Student: How does a nanobody grip a surface where a few greasy side chains lie among acids, amides and exposed loop backbone? That is the problem on this bacterial HxlR family transcriptional regulator.

The target is: MASPPPCPPSCPVATAARIVEGKWTTLIVRELLGGCKRFSELQRSLPGISAKVLTERLKLLEEYHLLSKRTYACIPPKTEYSLTALGMDLQQVIQAMASFGTAMQQAAAGQRDQA

The starting nanobody is: EVQLVESGGGLVQPGGSLRLSCAASGFNFDWLAMSWVRQAPGKGLEWVATINKDGDRTDYVDSVKGRFTISRDNAKKSLYLQMNSLRAEDTAVYYCARGPGVSDNSAYRGQGTLVTVSS

A model of the two together, with the target as the first chain:
């Protein structure tokens, strides 16, 4: 029984939290929900992200099997990133984050409580 | 609830044309790449075409290049496949699918529309 520890090591919320905890990770997923992209396309769509941070986040997502890359044998090599079937399951999470974020923005504007 | 409803399938002669439609609801259609996949009788799923969320990038399986055109209308939350110069080997159930490429998860596809190409 998991009563004493509120979130055991296999807790699904904790598993998901490891993926979404960084600012850029969820934004990268949001971009890839719209289609596959090259590294430079991702960087342009995420103003302010460094090449180093983007590389690190893409590597993390690949390690979790949430994206894949295809490298074309051409000069220079062309690499594209796309979500896997598992990575596409994050669309529901991204939608929920957007809904909650909108509610928070409205509350911060001080217009009225949102129900 | 997420819904994808395909239509426009039917019986057509070789060399003919059909236009498939997919009506989407219950999700942010304009956030997602969309795909058409098909399943010929007794075969597995085959990716046919993908269009990105803005409609400015398309990609096709080699066997349909030059004959099929994927398009979308984000205001109507609709995905389309114009199929020209149809061949017997195009006979399949065609599915509208959320996301780029083929997914094992059937929750990302509609129920499909049957296209039969025969004389």
């Amino acid at each position: 029984m998991a009563s004493p520890p509120p979130c055991p090591p296999s807790c699904p919320v904790a598993t998901a939290a490891r993926i979404v905890e960084g600012k850029w990770t969820t934004l990268i997923v949001r971009e890839l929900l719209g289609g596959c992209k090259r590294f430079s396309e991702l960087q342009r769509s995420l103003p302010g992200i460094s090449a180093k941070v983007l590389t690190e986040r893409l590597k993390l997502l690949e390690e979790y099997h949430l994206l894949s890359k295809r490298t074309y044998a051409c000069i220079p090599p062309k690499t594209e990133y796309s979500l896997t079937a598992l990575g596409m399951d994050l669309q529901q999470v991204i939608q929920a984050m957007a809904s909650f974020g909108t509610a928070m923005q409205q509350a911060a504007a001080g217009q009225r409580d949102q129900a | 609830e997420v819904q994808l409803v395909e239509s426009g399938g039917g019986l057509v002669q070789p060399g003919g044309s059909l236009r498939l439609s997919c009506a989407a609801s219950g999700f942010n259609f304009d956030w997602l790449a969309m795909s058409w996949v098909r399943q010929a009788p007794g075969k597995g799923l085959e990716w046919v075409a993908t269009i990105n969320k803005d409609g400015d990038r398309t990609d096709y399986v080699d066997s349909v290049k030059g004959r099929f055109t994927i398009s979308r209308d984000n205001a109507k939350k609709s995905l389309y496949l114009q199929m020209n110069s149809l061949r017997a080997e195009d006979t399949a159930v065609y599915y509208c699918a959320r996301g780029p490429g083929v997914s094992d998860n059937s929750a990302y596809r509609g129920q499909g529309t049957l296209v039969t190409v025969s004389s």

Tutor: Every structure and binding effect here is a computed judgment of a modelled interface, not a measurement. Numbering is sequential along each chain, without antibody conventions. Each mutant is compared with the template, the best design so far.

Student: Binder Gly101 and Ala107 have no lasting target contacts. Is Gly101Ile with Ala107Arg harmful or helpful?

Tutor: Helpful, by prediction, and both swaps enter the template. Ile101 rests against target Thr84 and Ala85, while Arg107 forms a salt bridge with target Asp89. Added packing, charge pairing or both could be responsible.

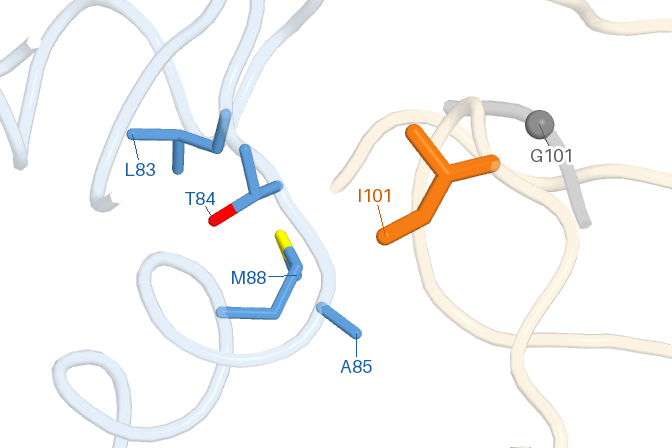
Gly101Ile near target Thr84 and Ala85, with the old side chain gray, the new orange and target residues blue. Throughout, dashed lines are the polar contacts of just the one model drawn; the description keeps to bonds found in a majority of the models.

Student: Binder Trp31 shares a backbone hydrogen bond with target Gly34 and covers Gln95 and Ala98. Tyr108 touches target Met88 and hydrogen-bonds to Asp89. Does the Trp31His, Tyr108Met mutant bind more tightly?

Tutor: No, far less tightly, in the prediction. No reliable binding arrangement emerges, so neither swap can be singled out.

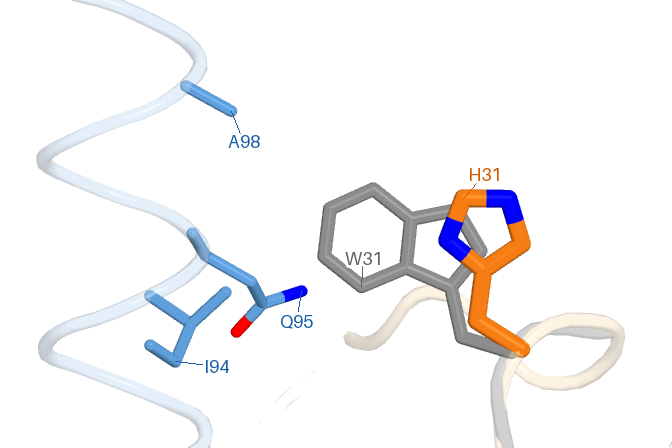
Trp31His overlaid on the template's pose, near target Ile94, Gln95 and Ala98.

Student: Binder Ala33 bonds backbone to backbone with target Leu33 and touches Gly34, also Trp31's partner. Say we engineer in Trp31Leu and Ala33Tyr. Gain, loss or no real change?

Tutor: A large predicted loss, with the binder's placement uncertain. Tyrosine might crowd the target loop, or leucine cover too little helix.

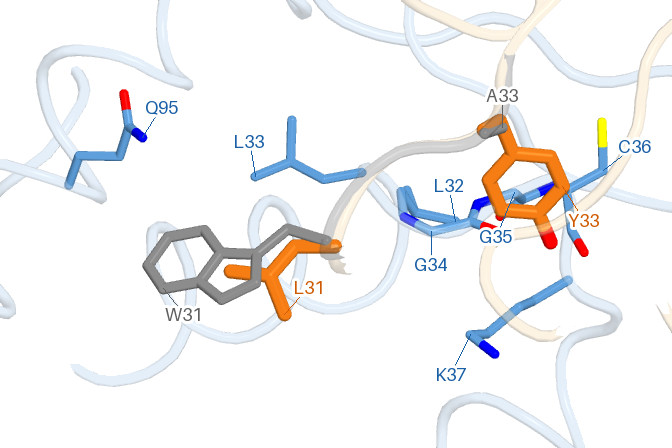
Trp31Leu and Ala33Tyr overlaid on the template's pose, near target Leu33, Gly34 and Gln95.

Student: Binder Arg98 hydrogen-bonds to target Gln91, while Trp31 and Arg107 sit as before. Would Trp31Tyr, Arg98Trp and Arg107His improve our hit?

Tutor: No, a major computed setback, without a trustworthy structure. Mostly neutral histidine probably pairs poorly with target Asp89, but any of these swaps could contribute.

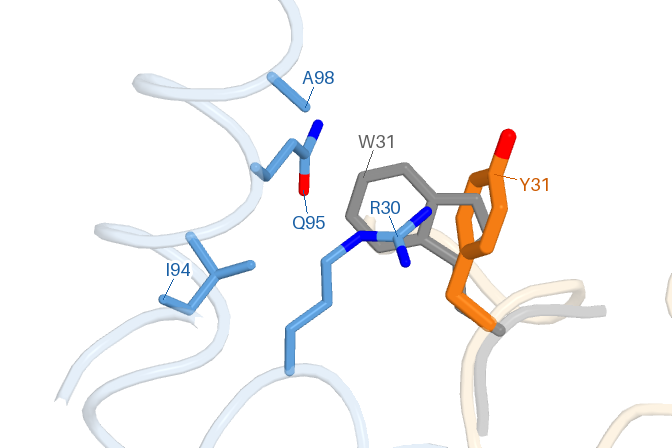
Trp31Tyr near target Ile94, Gln95 and Ala98.

Student: Is Tyr108Gln alone, removing the binder ring beside target Met88 and Asp89, harmful or helpful?

Tutor: Neither, by prediction, so tyrosine stays. Glutamine keeps the Asp89 hydrogen bond without the Met88 contact, suggesting the ring is dispensable here.

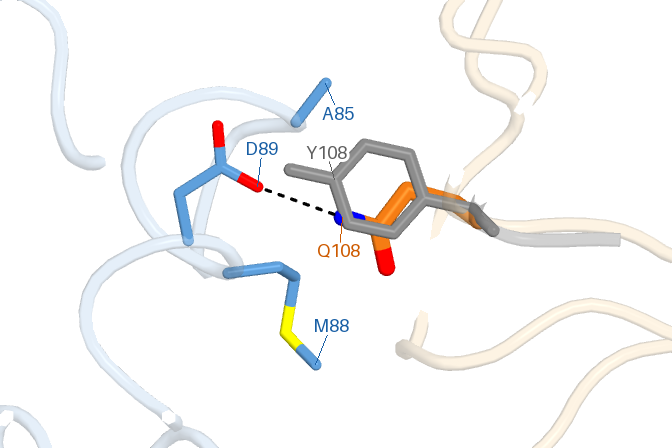
Tyr108Gln near target Met88 and Asp89.

Student: Binder Arg57 forms a salt bridge with target Glu80. Does the Arg57Tyr mutant bind more tightly?

Tutor: No, less tightly, as modelled. Tyrosine only grazes Glu80, and the missing charge pair is the likely cost.

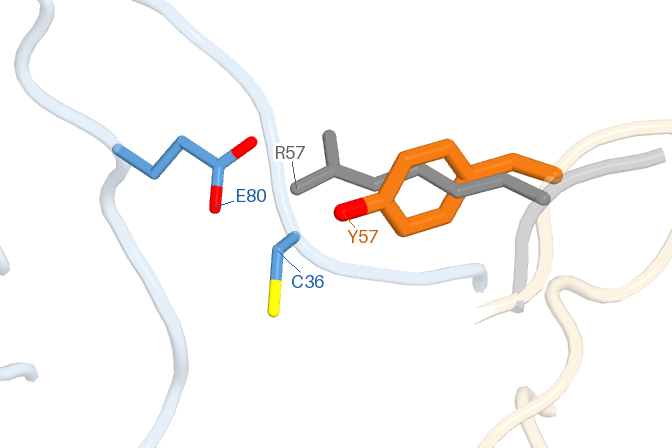
Arg57Tyr near target Cys36 and Glu80.

Student: Binder Pro100 just brushes target Cys36 and Met88. Say we introduce Pro100Val. Gain, loss or no real change?

Tutor: A predicted gain, carried into the template. Val100 and Ile101 now both meet target Ser82, binder Leu32 reaches target Met88, and Arg98 forms a salt bridge with target Asp89. Removing proline's backbone constraint may let the CDR3 loop settle closer.

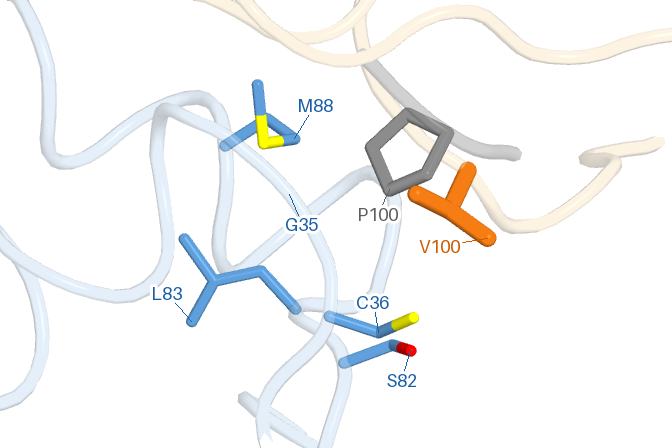
Pro100Val near target Cys36, Ser82 and Met88.

Student: Binder Trp31 now lies against target Ile94 and Gln95, and Val100 against target Ser82. Would Trp31Pro with Val100Ile improve the template?

Tutor: No, a severe predicted setback, with no dependable pose. Proline removes the broad ring and could distort the backbone facing target Gly34, though isoleucine's share is unknown.

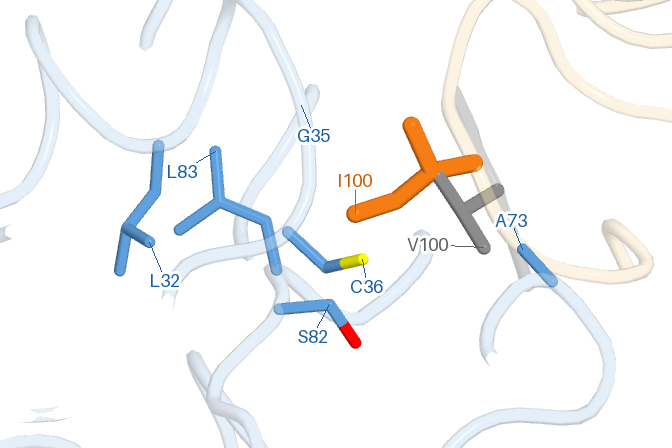
Val100Ile near target Gly35, Cys36 and Ser82.

Student: Binder Gly99 scarcely reaches target Met88. Is Gly99Met harmful or helpful?

Tutor: Very harmful, by prediction. Methionine contacts target Ala85 and Met88, and binder Trp31 and Tyr108 gain packing, but Arg98 loses its salt bridge. Perhaps the loop needs glycine's small size or flexibility; extra contacts need not mean a better fit.

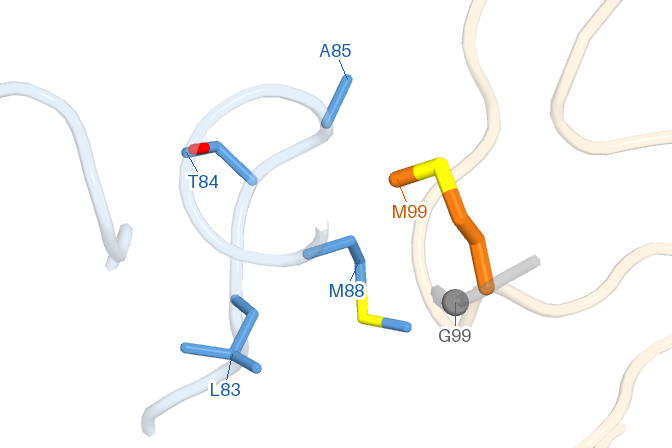
Gly99Met near target Ala85 and Met88.

Student: Binder Asn28 hydrogen-bonds to target Gln95, Asn52 skims target Gly34 and Gly35, and Arg57 pairs with target Glu80. Does the Asn28Tyr, Asn52Glu, Arg57Asp mutant bind more tightly?

Tutor: No, much weaker binding is expected, and its position is unresolved. Aspartate could repel Glu80, although the other swaps may also hurt.

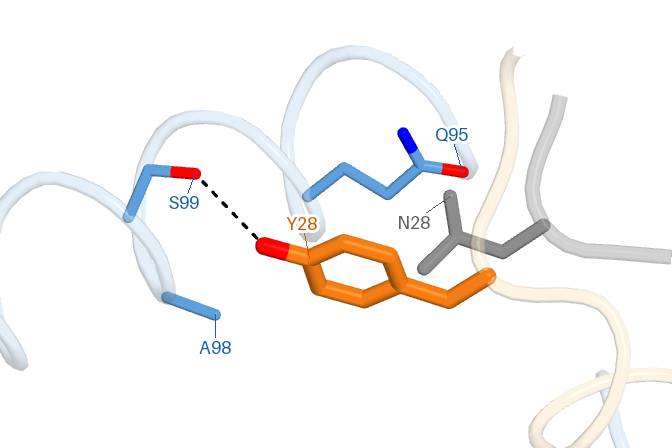
Asn28Tyr near target Gln95, Ala98 and Ser99.

Student: Binder Ile101 leans on target Ser82 and Thr84. Say we make Ile101Pro. Gain, loss or no real change?

Tutor: A large computed loss. Proline holds no stable target contact, and binder Arg98's salt bridge disappears, suggesting a disturbance along the loop.

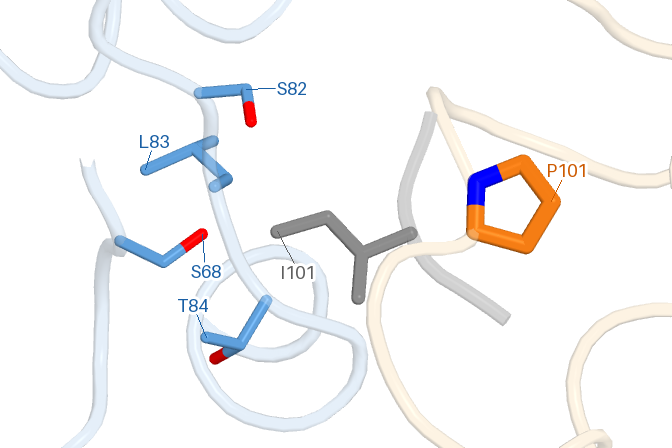
Ile101Pro near target Ser82 and Thr84.

Student: Binder Trp31 covers target Ile94 and Gln95, while Arg107 and Tyr108 both engage target Asp89. Would Trp31Gln, Arg107Asn and Tyr108Lys improve our hit?

Tutor: No, a substantial predicted setback, leaving no credible complex. Losing both aromatic rings and the arginine plausibly weakens several footholds together.

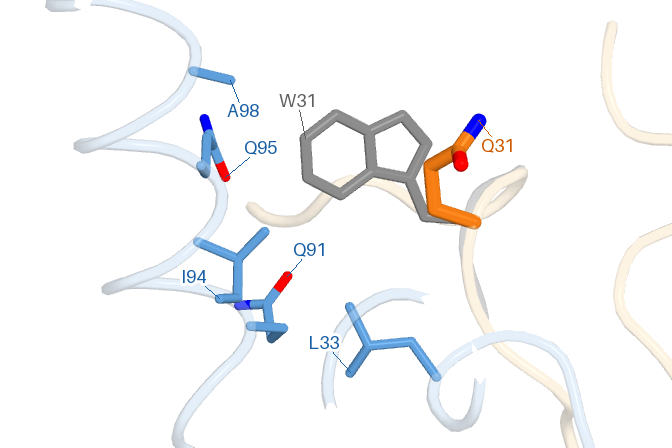
Trp31Gln overlaid on the template's pose, near target Ile94 and Gln95.

Student: Take binder Arg57, paired with target Glu80, and Ile101, against target Ser82 and Thr84. Is Arg57Thr with Ile101Pro harmful or helpful?

Tutor: Strongly harmful, as computed, with no convincing placement. Ile101Pro already does badly alone, so this says little about threonine.

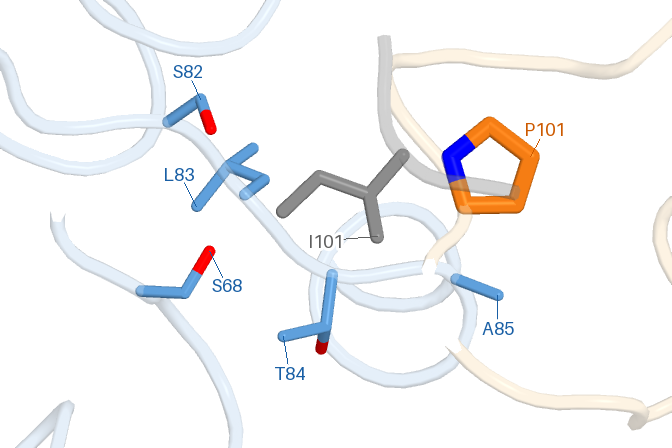
Ile101Pro near target Ser82, Thr84 and Ala85.

Student: At that same Ile101 contact and Arg107's bridge to target Asp89, does the Ile101Val, Arg107Lys mutant bind more tightly?

Tutor: No, less tightly, by prediction. Lysine keeps the bridge and Val101 touches target Thr84 and Ala85, but binder Val100 leaves target Ser82 and Arg98 loses its bridge. Either shorter side chain might shift the loop.

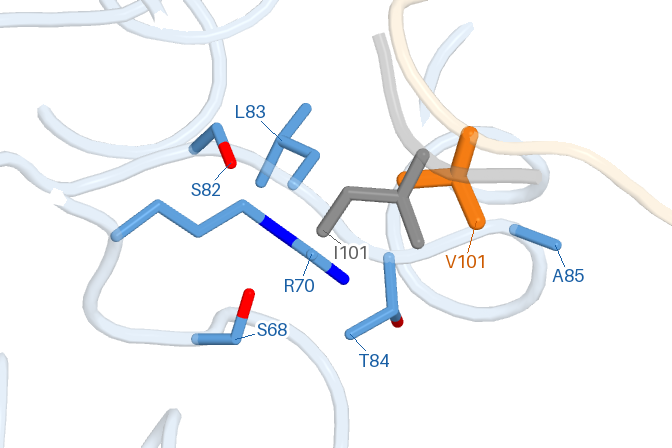
Ile101Val near target Ser82, Thr84 and Ala85.

Student: Binder Leu32 contacts target Met88 and Gln91, Ala33 bonds to target Leu33's backbone, and Ser103 grazes target Ala85. Say we build in Leu32Thr, Ala33Asn and Ser103Phe. Gain, loss or no real change?

Tutor: A heavy predicted loss. The pose is too uncertain for contacts to explain it.

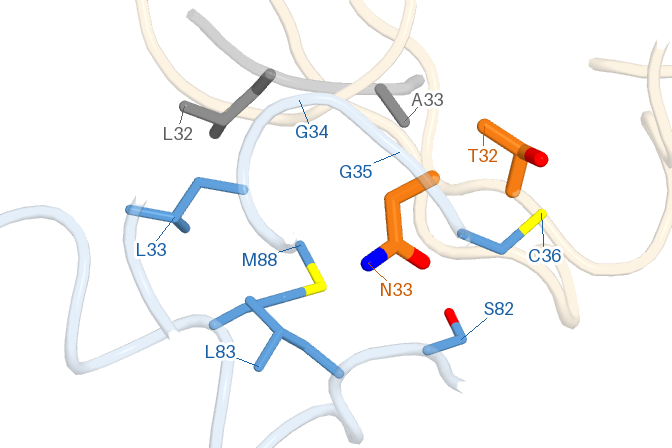
Ala33Asn and Leu32Thr near target Leu33, Gly34 and Met88.

Student: Binder Phe27 brushes target Gln91, Asn28 hydrogen-bonds to target Gln95, and Arg98 bridges to target Asp89. Would Phe27Thr, Asn28Thr and Arg98Leu improve the template?

Tutor: Yes, a predicted improvement, and all are kept. Thr27 hydrogen-bonds to target Gln91 and Gln95, Thr28 only skims Gln95, and Leu98 nestles against target Met88 and Gln91. These contacts may outweigh the bonds to Asp89 lost from binder positions 98 and 108, though no swap earns individual credit.

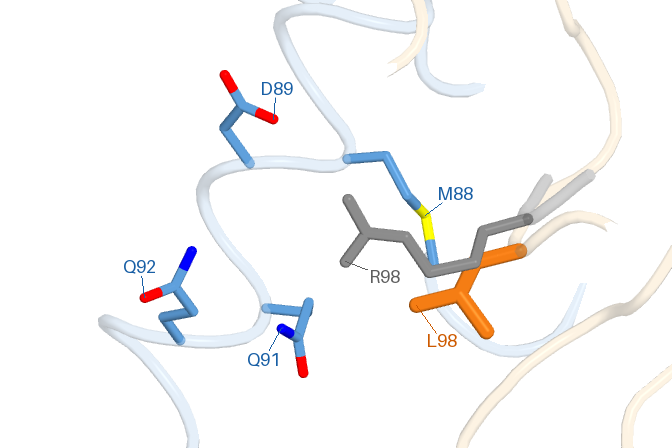
Arg98Leu near target Met88, Asp89 and Gln91.

Student: Which design comes out best overall?

Tutor: The one carrying Phe27Thr, Asn28Thr, Arg98Leu, Pro100Val, Gly101Ile and Ala107Arg. It is predicted to bind far better than the start, with moderate confidence in its interface.

Its sequence is: EVQLVESGGGLVQPGGSLRLSCAASGTTFDWLAMSWVRQAPGKGLEWVATINKDGDRTDYVDSVKGRFTISRDNAKKSLYLQMNSLRAEDTAVYYCALGVIVSDNSRYRGQGTLVTVSS

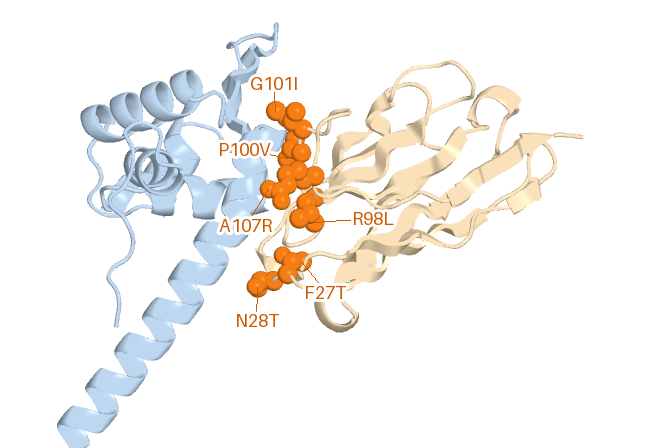
The final complex, with the target pale blue, the binder pale orange and side chains differing from the start as orange spheres.

Student: So what does this target want from a binder?

Tutor: The predictions favor backbone hydrogen bonds from binder Trp31, Ala33 and Lys53 to target Leu33 and Gly34, with tryptophan's broad ring across the helix at target Ile94, Gln95 and Ala98. They favor aliphatic side chains nearby: binder Leu32 and Leu98 on target Met88, and Val100 and Ile101 around target Ser82. Polar partners complete the fit, with binder Arg57 and Arg107 facing target Glu80 and Asp89, and Thr27 bonding to the target's glutamines. Binder position 108 appears to tolerate another hydrogen-bonding side chain.

In the binder, they disfavor proline at 100 or 101, bulk at 99 and removing the positive charge at 57. Replacing Trp31 also looks risky, although every such mutant carries other swaps too.